Interviewer: The target is an AAA family ATPase from Acetobacteraceae, perhaps one domain of it, and the binder is a nanobody covering one patch of its surface.
The target's sequence is: MAEAAPILWLIAGPNGVGKTTYARRYLRTAAGTERFVNLDELARGLSPLTQTPDAQTATRAARLVLTLVEEGIAARRSFALETTLAGLTHLRTVQSAKSAGFGVNLLFCILPDVGLALRRIADRVAAGGHAVPEADARRRFPRACANFARYAAACDLWRILDTQLAEPRLVASGPPSAIADPALLAGLPAPLKQAVTPG
The starting nanobody's sequence is: QVKLEESGGGLVQAGGSLRLSCAASGRTEDIVRAGWFRQTPGKERELVAAISVGNGRTHYADSVKGRFTISRDNAKSTVYLQMNSLKPEDTAVYYCAANVFGSFDYYWGPGTQVTVSS

Modelled complex:
């Protein structure tokens, strides 16, 4: 059941910024969660007896993500891919989706610094959610920020959302680049400021 | 909360041209992608052309490449389909559709008939 003009929603941001919660509330769909591809959920499905999958299970989950993405593109069905953006693997995903007729939209969720993200992860674990190793979160946070510009240039539309509050706030959007909240932007990591600043 | 309305359909001889218009009203600032689809009786709707509102990137069905051009006028919240070198197999009801930010689903217009006589 192919969709004639499918959309790929790239729901992005480092661990702990709340992208999963926001994505599920923001992307209204009758289909519930079956249109979301999320590495951490797949890893838990592969090892349901553990809250933090080991490296072998994480590798299997990553391969499954790529398979599901390839299948979703081939089926021409709209879906959301949740990713930290810490790697460049999904630039190929974006290119494949565009070649298959997808529109590709980037929603980038962010906090001012990794310390806030780590506190969010700790709060989530205390509330019964899954854990993310601190070393991984610390490594991925600056990488996601550094990679934003390349992904934004490859996508058809992008928005940066500050997720400090229960209701996310628009920081900037594009193309063309527009700064919606200069004060929020000023508090963000330099690569994001550089990516949305004209000239 | 977007409303779409097509116009410009009609009867035309093979080899002729038509231009379809799709006017959007309501919360048009939320539209991220728009397209033209067509349907003949007994068949599923098929994509004809799509355009991403932010950067203008287009996509066309193989059957219409080189003959049809999709374009937009953001100031008028209107999307166009220029159809040249029309063939009898282009006869269909043409629908405008738009995807809005935050949704997997499309809003649809009521459709406009295009009939290409041989």
């Amino acid at each position: 059941m192919a969709e004639a003009a499918p959309i790929l929603w790239l729901i992005a941001g480092p661990n702990g910024v709340g992208k999963t919660t926001y994505a599920r509330r923001y992307l209204r769909t009758a289909a519930g969660t079956e249109r979301f591809v999320n590495l951490d959920e797949l890893a838990r499905g592969l090892s349901p007896l553990t809250q933090t999958p080991d490296a072998q299970t994480a590798t299997r989950a990553a391969r499954l993500v790529l398979t599901l993405v390839e299948e979703g593109i081939a089926a021409r069905r709209s879906f959301a891919l949740e990713t930290t953006l810490a790697g460049l693997t999904h630039l190929r995903t974006v290119q494949s989706a565009k070649s298959a007729g997808f529109g590709v939209n980037l929603l980038f969720c962010i906090l001012p610094d990794v310390g806030l993200a780590l506190r969010r992860i700790a709060d989530r674990v205390a509330a019964g959610g899954h854990a993310v190793p601190e070393a991984d979160a610390r490594r991925r946070f600056p990488r996601a920020c550094a990679n934003f510009a390349r992904y934004a240039a490859a996508c058809d539309l992008w928005r940066i959302l500050d997720t400090q509050l229960a209701e996310p706030r628009l920081v900037a959007s594009g193309p063309p680049s527009a700064i919606a909240d200069p004060a929020l932007l000023a508090g963000l990591p330099a690569p994001l400021k550089q990516a949305v600043t004209p000239g | 909360q977007v409303k779409l309305e097509e116009s410009g359909g009609g009867l035309v001889q093979a080899g002729g041209s038509l231009r379809l218009s799709c006017a959007a009203s309501g919360r048009t600032e939320d539209i991220v992608r728009a397209g033209w689809f067509r349907q003949t009786p007994g068949k599923e709707r098929e994509l004809v052309a799509a355009i991403s509102v932010g950067n203008g990137r287009t996509h066309y069905a193989d059957s219409v490449k080189g003959r049809f051009t999709i374009s937009r006028d953001n100031a008028k919240s209107t999307v166009y389909l220029q159809m040249n070198s029309l063939k009898p197999e282009d006869t269909a009801v043409y629908y405008c559709a738009a995807n809005v930010f935050g949704s997997f689903d499309y809003y649809w217009g009521p459709g406009t008939q295009v009939t290409v006589s041989s």
What does that patch look like?

Designer: Its middle is oily: W9, L107 and L157 sit on strands, with L27 and F79 nearby. Around that lie exposed backbone at A5, P6, G101 and F102, and charged residues, K98, D156 and R159. The nanobody's third loop (CDR3) covers the oily middle with F101 and F104, while Y106 reaches A5. R33 in the first loop (CDR1) and R57 in the second (CDR2) handle backbone and charge. Numbers simply count along each chain.

Interviewer: How solid is all this?

Designer: The structures and the binding effects are both computed estimates, and only experiments could confirm them.

Interviewer: Start with R33F, in the first loop. Is it expected to increase the binder's affinity for the target?

Designer: No; a large decrease is predicted. In the starting design, R33's side chain hydrogen-bonds to the target's backbone at P6 and G101 and lies against F102 and G103. With F33, the model finds no placement it can trust. Phenylalanine's side chain can't form those hydrogen bonds, which probably matters here. The start remains the best design so far.

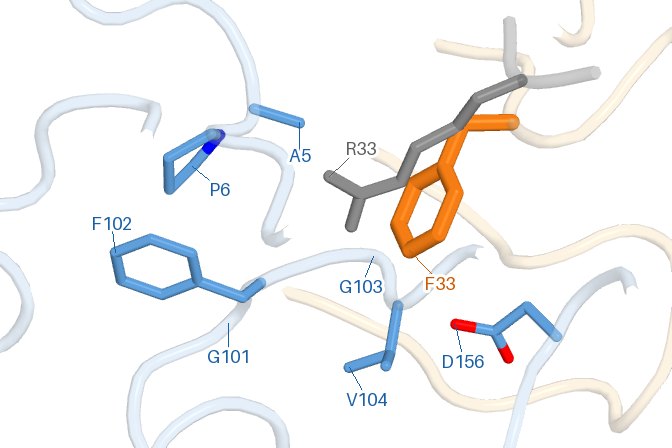
Close-up of R33F, with the old side chain gray, the new one orange and target residues including P6, G101 and F102 blue. Here and below, any dashes link polar atoms that lie close in one sampled model; some don't hold up in repeat predictions, and the text doesn't count them.

Interviewer: The next mutant pairs R57A in the second loop with Y106W in the third. Does the pair compromise binding relative to the best design so far?

Designer: Yes, it's predicted to compromise it badly. R57 forms a salt bridge with the target's D156 and a side-chain hydrogen bond to the backbone of F102, despite having the like-charged K98 close by. Y106 hydrogen-bonds to the backbone of A5. Neither replacement gets a dependable pose. Alanine removes the positive charge, a likely part of the trouble, but the two edits can't be separated. The start stays.

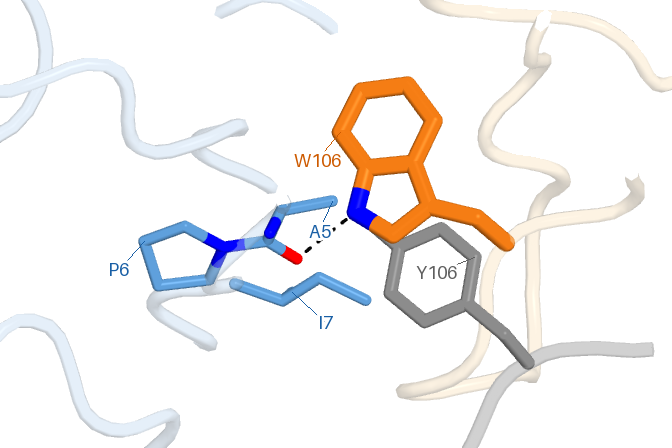
Close-up of Y106W beside the target's A5, P6 and I7.

Interviewer: Now G54V, a small change in the second loop. Is it likely to be harmful to binding?

Designer: Yes, likely very harmful, by the model's estimate. G54 only grazes the target's D156 and P175, so there is little contact to lose, yet the interface can't be placed with confidence once valine is there. My inference is that the added bulk doesn't fit. The edit is dropped.

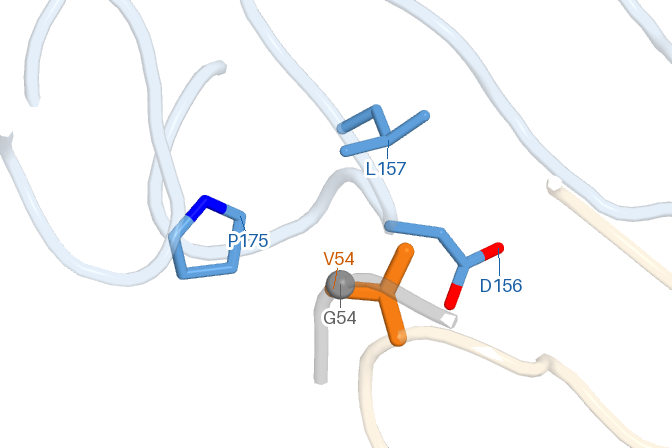
Close-up of G54V, with the target's D156, L157 and P175.

Interviewer: F101I swaps an aromatic residue for an aliphatic one at the oily middle. Is binding to the target worse or better?

Designer: Neither; it's predicted to be about unchanged. F101 touches W9, L107, L157 and R159 on the target. I101 keeps W9 and L107 but loses the other two, while the binder's F104 gains contact with the target's F36. Isoleucine is still oily, which may be why the loss costs so little. With no gain, the start remains the reference.

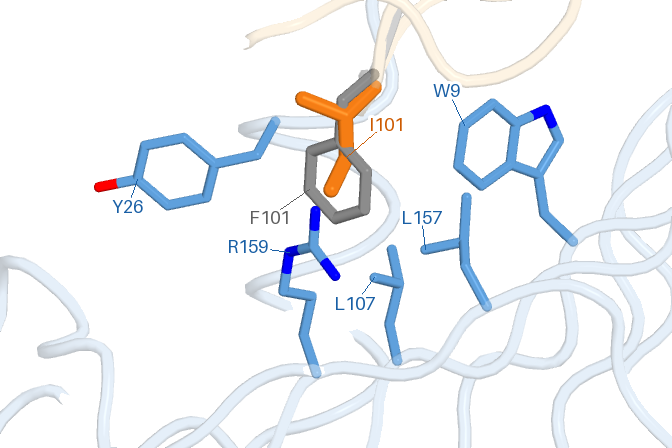
Close-up of F101I, with the target's W9, L107, L157 and R159 among the residues drawn.

Interviewer: Same position, different residue: F101Y, together with G54R. Is this mutant expected to bind more tightly?

Designer: No; a large drop in affinity is expected. Both new side chains lack a reliable pose. Tyrosine brings a polar hydroxyl to an oily area, and arginine puts a long side chain where glycine had none. Either could hurt, and this mutant doesn't say which does. Neither edit is kept.

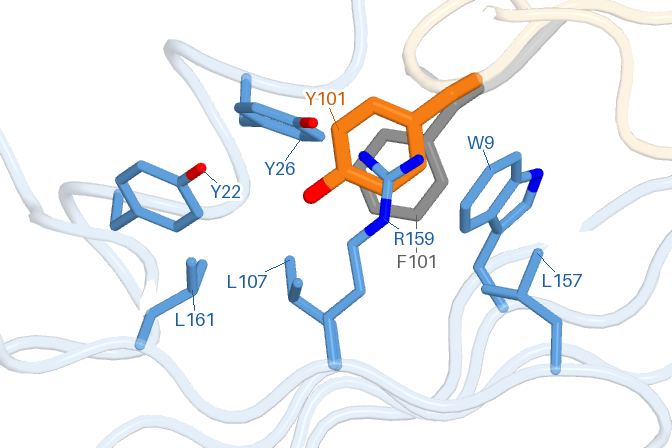
Close-up of F101Y laid onto the earlier design's pose, near the target's W9, L107, L157 and R159.

Interviewer: Then G54M with R57K, both in the second loop. Does this one compromise binding?

Designer: Yes, severely, according to the prediction. R57K keeps the positive charge, but K57 has no trustworthy placement, so the links to D156 and F102 can't be counted on. Lysine has fewer hydrogen-bonding groups than arginine, a possible reason, though methionine's bulk at 54 may be just as much to blame. The start is still the best design so far.

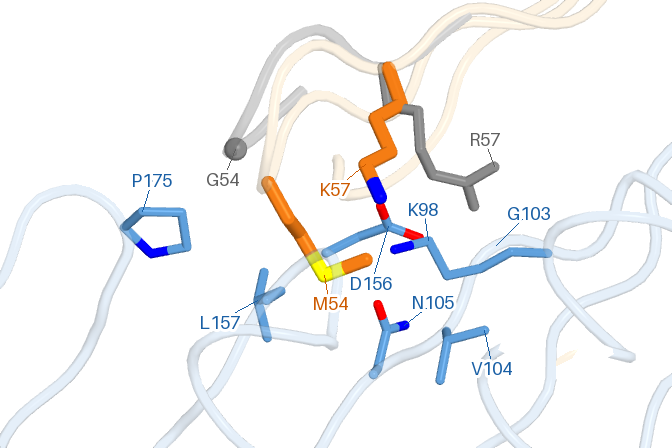
Close-up of R57K and G54M laid onto the earlier design's pose, with the target's K98, D156 and P175 among the residues drawn.

Interviewer: R33V comes with N55T next. Likely to be harmful?

Designer: Yes, likely very harmful in the model. Valine can't replace the hydrogen bonds R33's side chain makes to P6 and G101, which fits what R33F does. N55 hydrogen-bonds to the target's D156; threonine is polar too, but its own effect is hidden behind its partner. Neither residue can be placed confidently, and both edits are discarded.

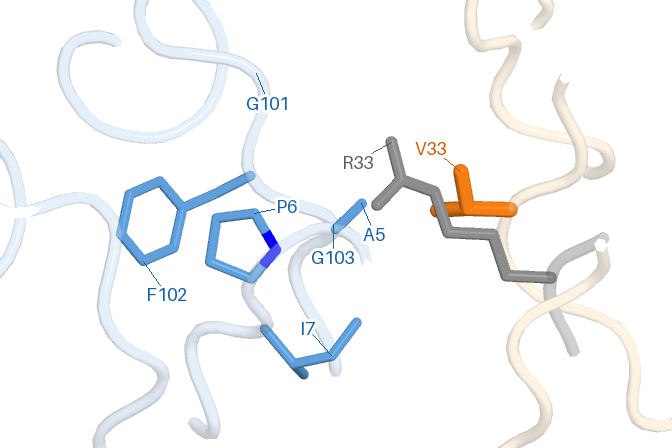
Close-up of R33V, with the target's P6, G101, F102 and G103 among the residues drawn.

Interviewer: What about S52N in the second loop with F101W in the third? Worse or better?

Designer: Better, by prediction. N52 still sits against D156, as S52 does, and W101 touches the same W9, L107, L157 and R159 as F101. The list of contacts therefore doesn't explain the gain. Tryptophan's larger aromatic surface is a plausible contributor, but the edits came together and share the credit. Both carry forward: this mutant is now the best design so far.

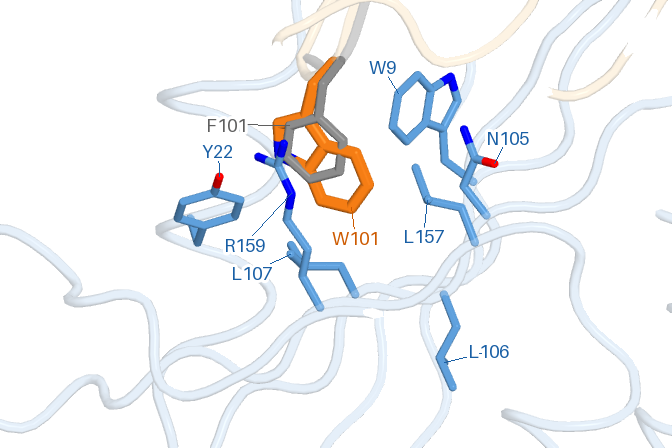
Close-up of F101W, with the target's W9, L107, L157 and R159 among the residues drawn.

Interviewer: On that background, G102E puts a charge next to W101. Is an increase in affinity expected?

Designer: No; essentially no change is expected. G102 shares a backbone hydrogen bond with the target's R28. E102 instead hydrogen-bonds to Y22 and lies against Y22 and Y26, while W101 picks up N105. New contacts seem to be traded for the old one, with no net benefit. Glycine stays at 102.

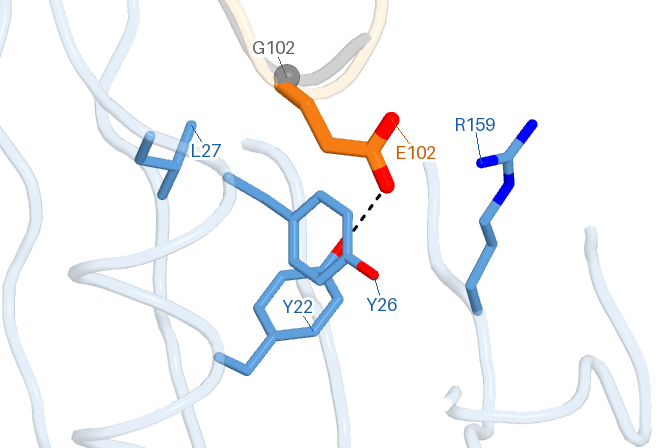
Close-up of G102E, with the target's Y22, Y26, L27 and R159.

Interviewer: V32I and G54A are both modest in size. Does the pair compromise binding?

Designer: Yes, and heavily, in the predictions. V32 touches the target's L157, and isoleucine is equally oily, only larger. Alanine adds just one methyl group to glycine. Still, the model can't settle on a pose for either. Crowding is my best guess, without knowing which edit brings it. The design with N52 and W101 remains the best.

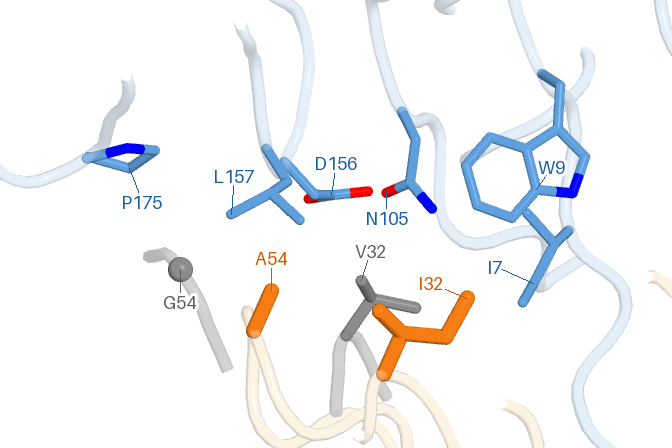
Close-up of V32I and G54A, with the target's W9, D156, L157 and P175 among the residues drawn.

Interviewer: Next, G54N with S103W, the latter in the third loop. Harmful or beneficial?

Designer: Likely very harmful, as modelled. S103 makes only slight contact with the target's W9, L27 and R28, and G54 is similarly light on its neighbors. Both replacements are bulkier, and neither is placed with any confidence. Size may be the common problem, though the edits can't be told apart. Neither is adopted.

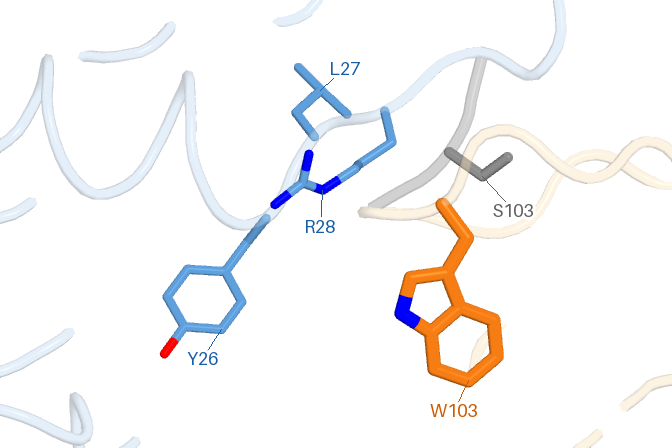
Close-up of S103W laid onto the earlier design's pose, near the target's Y26, L27 and R28.

Interviewer: R33I with R57K changes both arginines at once. Is binding worse or better?

Designer: Much worse, by prediction. Isoleucine gives up R33's charge and its side-chain hydrogen bonds to the target's backbone; lysine keeps the charge at 57 but not arginine's fuller hydrogen-bonding ability. No convincing pose emerges for either. Losing R33 probably counts for much of this, but K57's share is unknown. Both arginines stay.

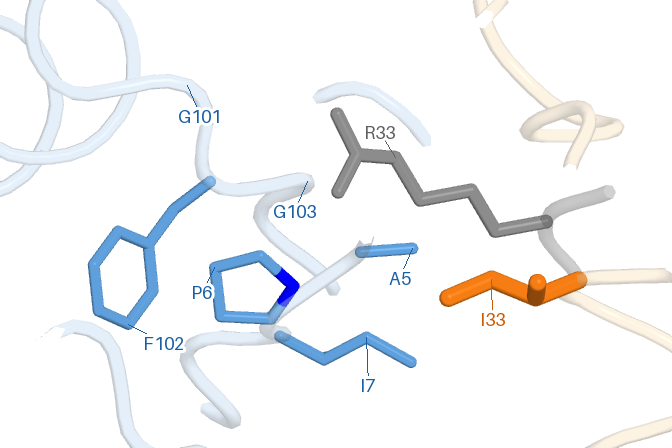
Close-up of R33I, with the target's P6, G101, F102 and G103 among the residues drawn.

Interviewer: S103D is tried alone. Should we expect tighter binding?

Designer: No; the prediction is roughly level. D103 forms a salt bridge with the target's R28, a sensible pairing of opposite charges. The binder's D30 also pairs with R159, and W101 reaches N105. Why these additions bring no predicted gain isn't clear from the contacts. Serine is retained.

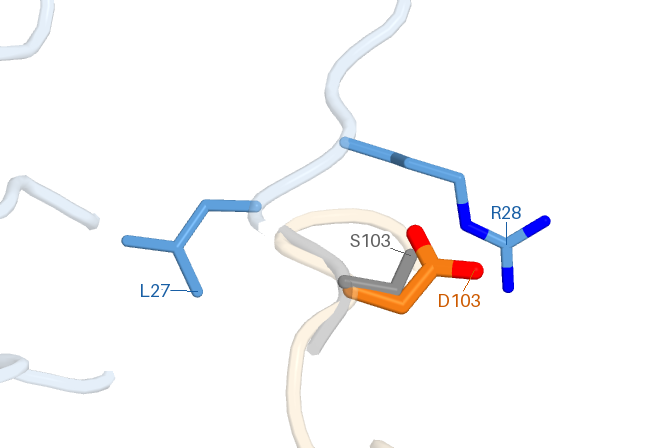
Close-up of S103D, with the target's L27 and R28.

Interviewer: R33L arrives with S103V. Does it compromise binding?

Designer: Yes, the model predicts a large loss. Leucine, like the other oily residues tried at 33, can't supply arginine's hydrogen bonds to P6 and G101. What valine does at 103 can't be judged from this pair, and neither side chain has a dependable position. The best design so far is unchanged.

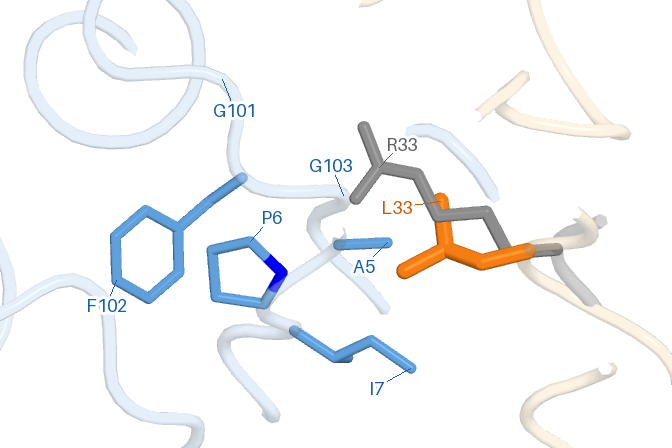
Close-up of R33L, with the target's P6, G101, F102 and G103 among the residues drawn.

Interviewer: Now N55S in the second loop and N99Q in the third. Harmful to binding?

Designer: No, likely beneficial. S55 keeps N55's hydrogen bonds to D156. Q99 still touches I7, as N99 does, and adds a side-chain hydrogen bond to the backbone of A5. Glutamine's longer polar side chain may help, though the pair shares the credit. R33 and H59 lose minor contacts, while D30 gains R159. Both edits are kept, giving a new best design so far.

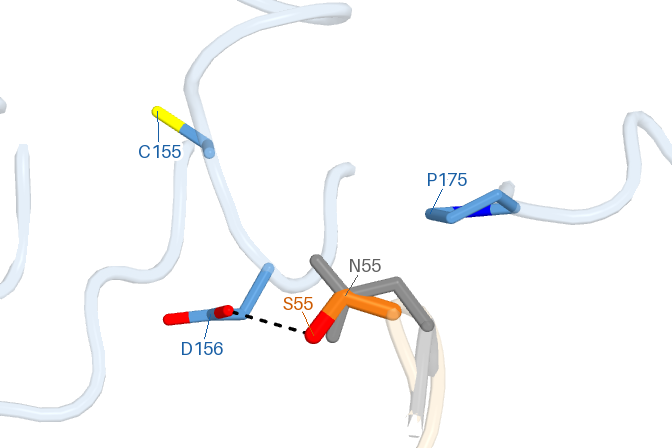
Close-up of N55S, with the target's C155, D156 and P175.

Interviewer: Back to 102, this time with G102L. Worse or better?

Designer: Better, the model predicts. G102 barely meets the target, whereas L102 settles against W9, Y22, Y26 and L107. An oily side chain suits these largely oily and aromatic neighbors, which probably outweighs W101's lost contact with N105. This edit stands alone, so the gain is its own. L102 is carried forward.

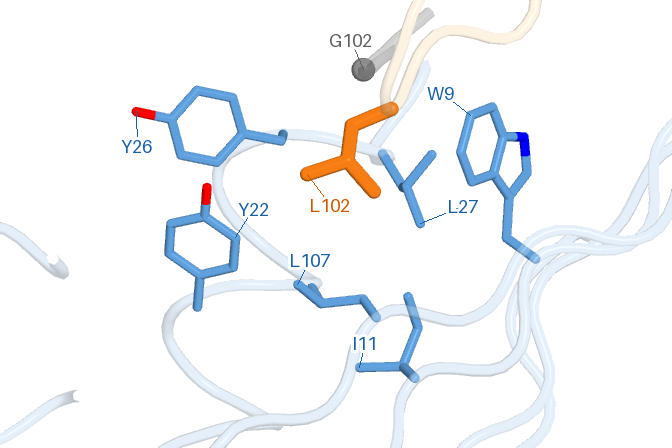
Close-up of G102L, with the target's W9, Y22, Y26 and L107 among the residues drawn.

Interviewer: And G54A again, now with F104Y. Is affinity expected to rise?

Designer: No; a steep decrease is expected. F104 lies against W9, L27, R35, S78 and F79 on the target. Tyrosine adds a polar hydroxyl in a mostly oily setting, while alanine returns to a position that has yet to accept a change. Neither is confidently placed, and the blame can't be divided. Both edits are rejected.

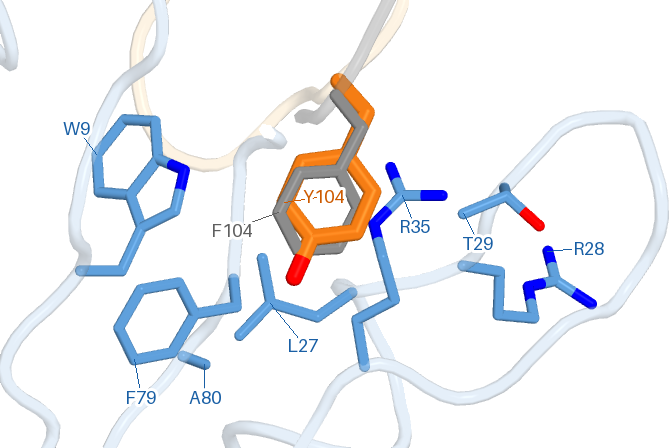
Close-up of F104Y, with the target's W9, L27, R35 and F79 among the residues drawn.

Interviewer: So which design stands as the overall best?

Designer: The one carrying S52N, N55S, N99Q, F101W and G102L, predicted to bind far better than the start.
Its sequence is: QVKLEESGGGLVQAGGSLRLSCAASGRTEDIVRAGWFRQTPGKERELVAAINVGSGRTHYADSVKGRFTISRDNAKSTVYLQMNSLKPEDTAVYYCAAQVWLSFDYYWGPGTQVTVSS

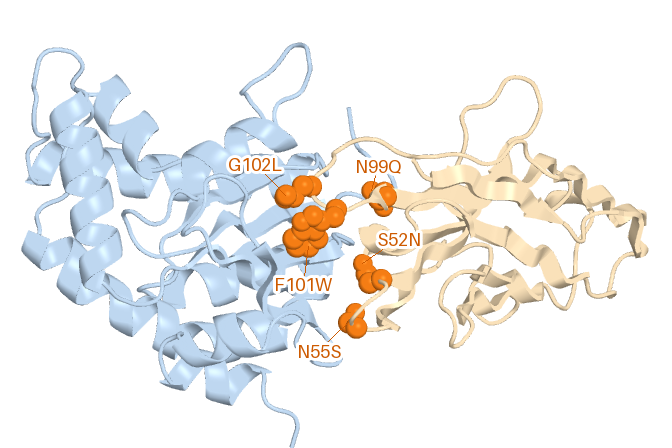
The whole final complex, target pale blue and binder pale orange, with the side chains that differ from the start as orange spheres.

Interviewer: What does this target want from a binder?

Designer: The predictions favor an oily, aromatic third loop against W9, L107 and L157. Tryptophan at 101 is in the best design, though it arrived with S52N; isoleucine there roughly matches phenylalanine. Leucine at 102 helps by itself, while glutamate adds nothing over glycine. Phenylalanine at 104 and tyrosine at 106 are worth keeping, although their replacements were tested only in pairs.

Around that center, polar groups should meet the target's backbone and charges. Arginine at 33 is the clearest need: phenylalanine fails alone, and valine, isoleucine and leucine fail in pairs. Arginine at 57 suits D156 and F102; alanine and lysine do badly there, but always alongside another edit. Serine at 55 and glutamine at 99 look favorable together.

Avoid adding bulk at 54. Valine fails there alone, and every other replacement sits in a failing pair, so glycine is the safest choice. Be cautious with V32 too, since isoleucine was tried only with G54A. At 103, aspartate is tolerated without benefit, while tryptophan and valine remain unresolved because each came with another edit.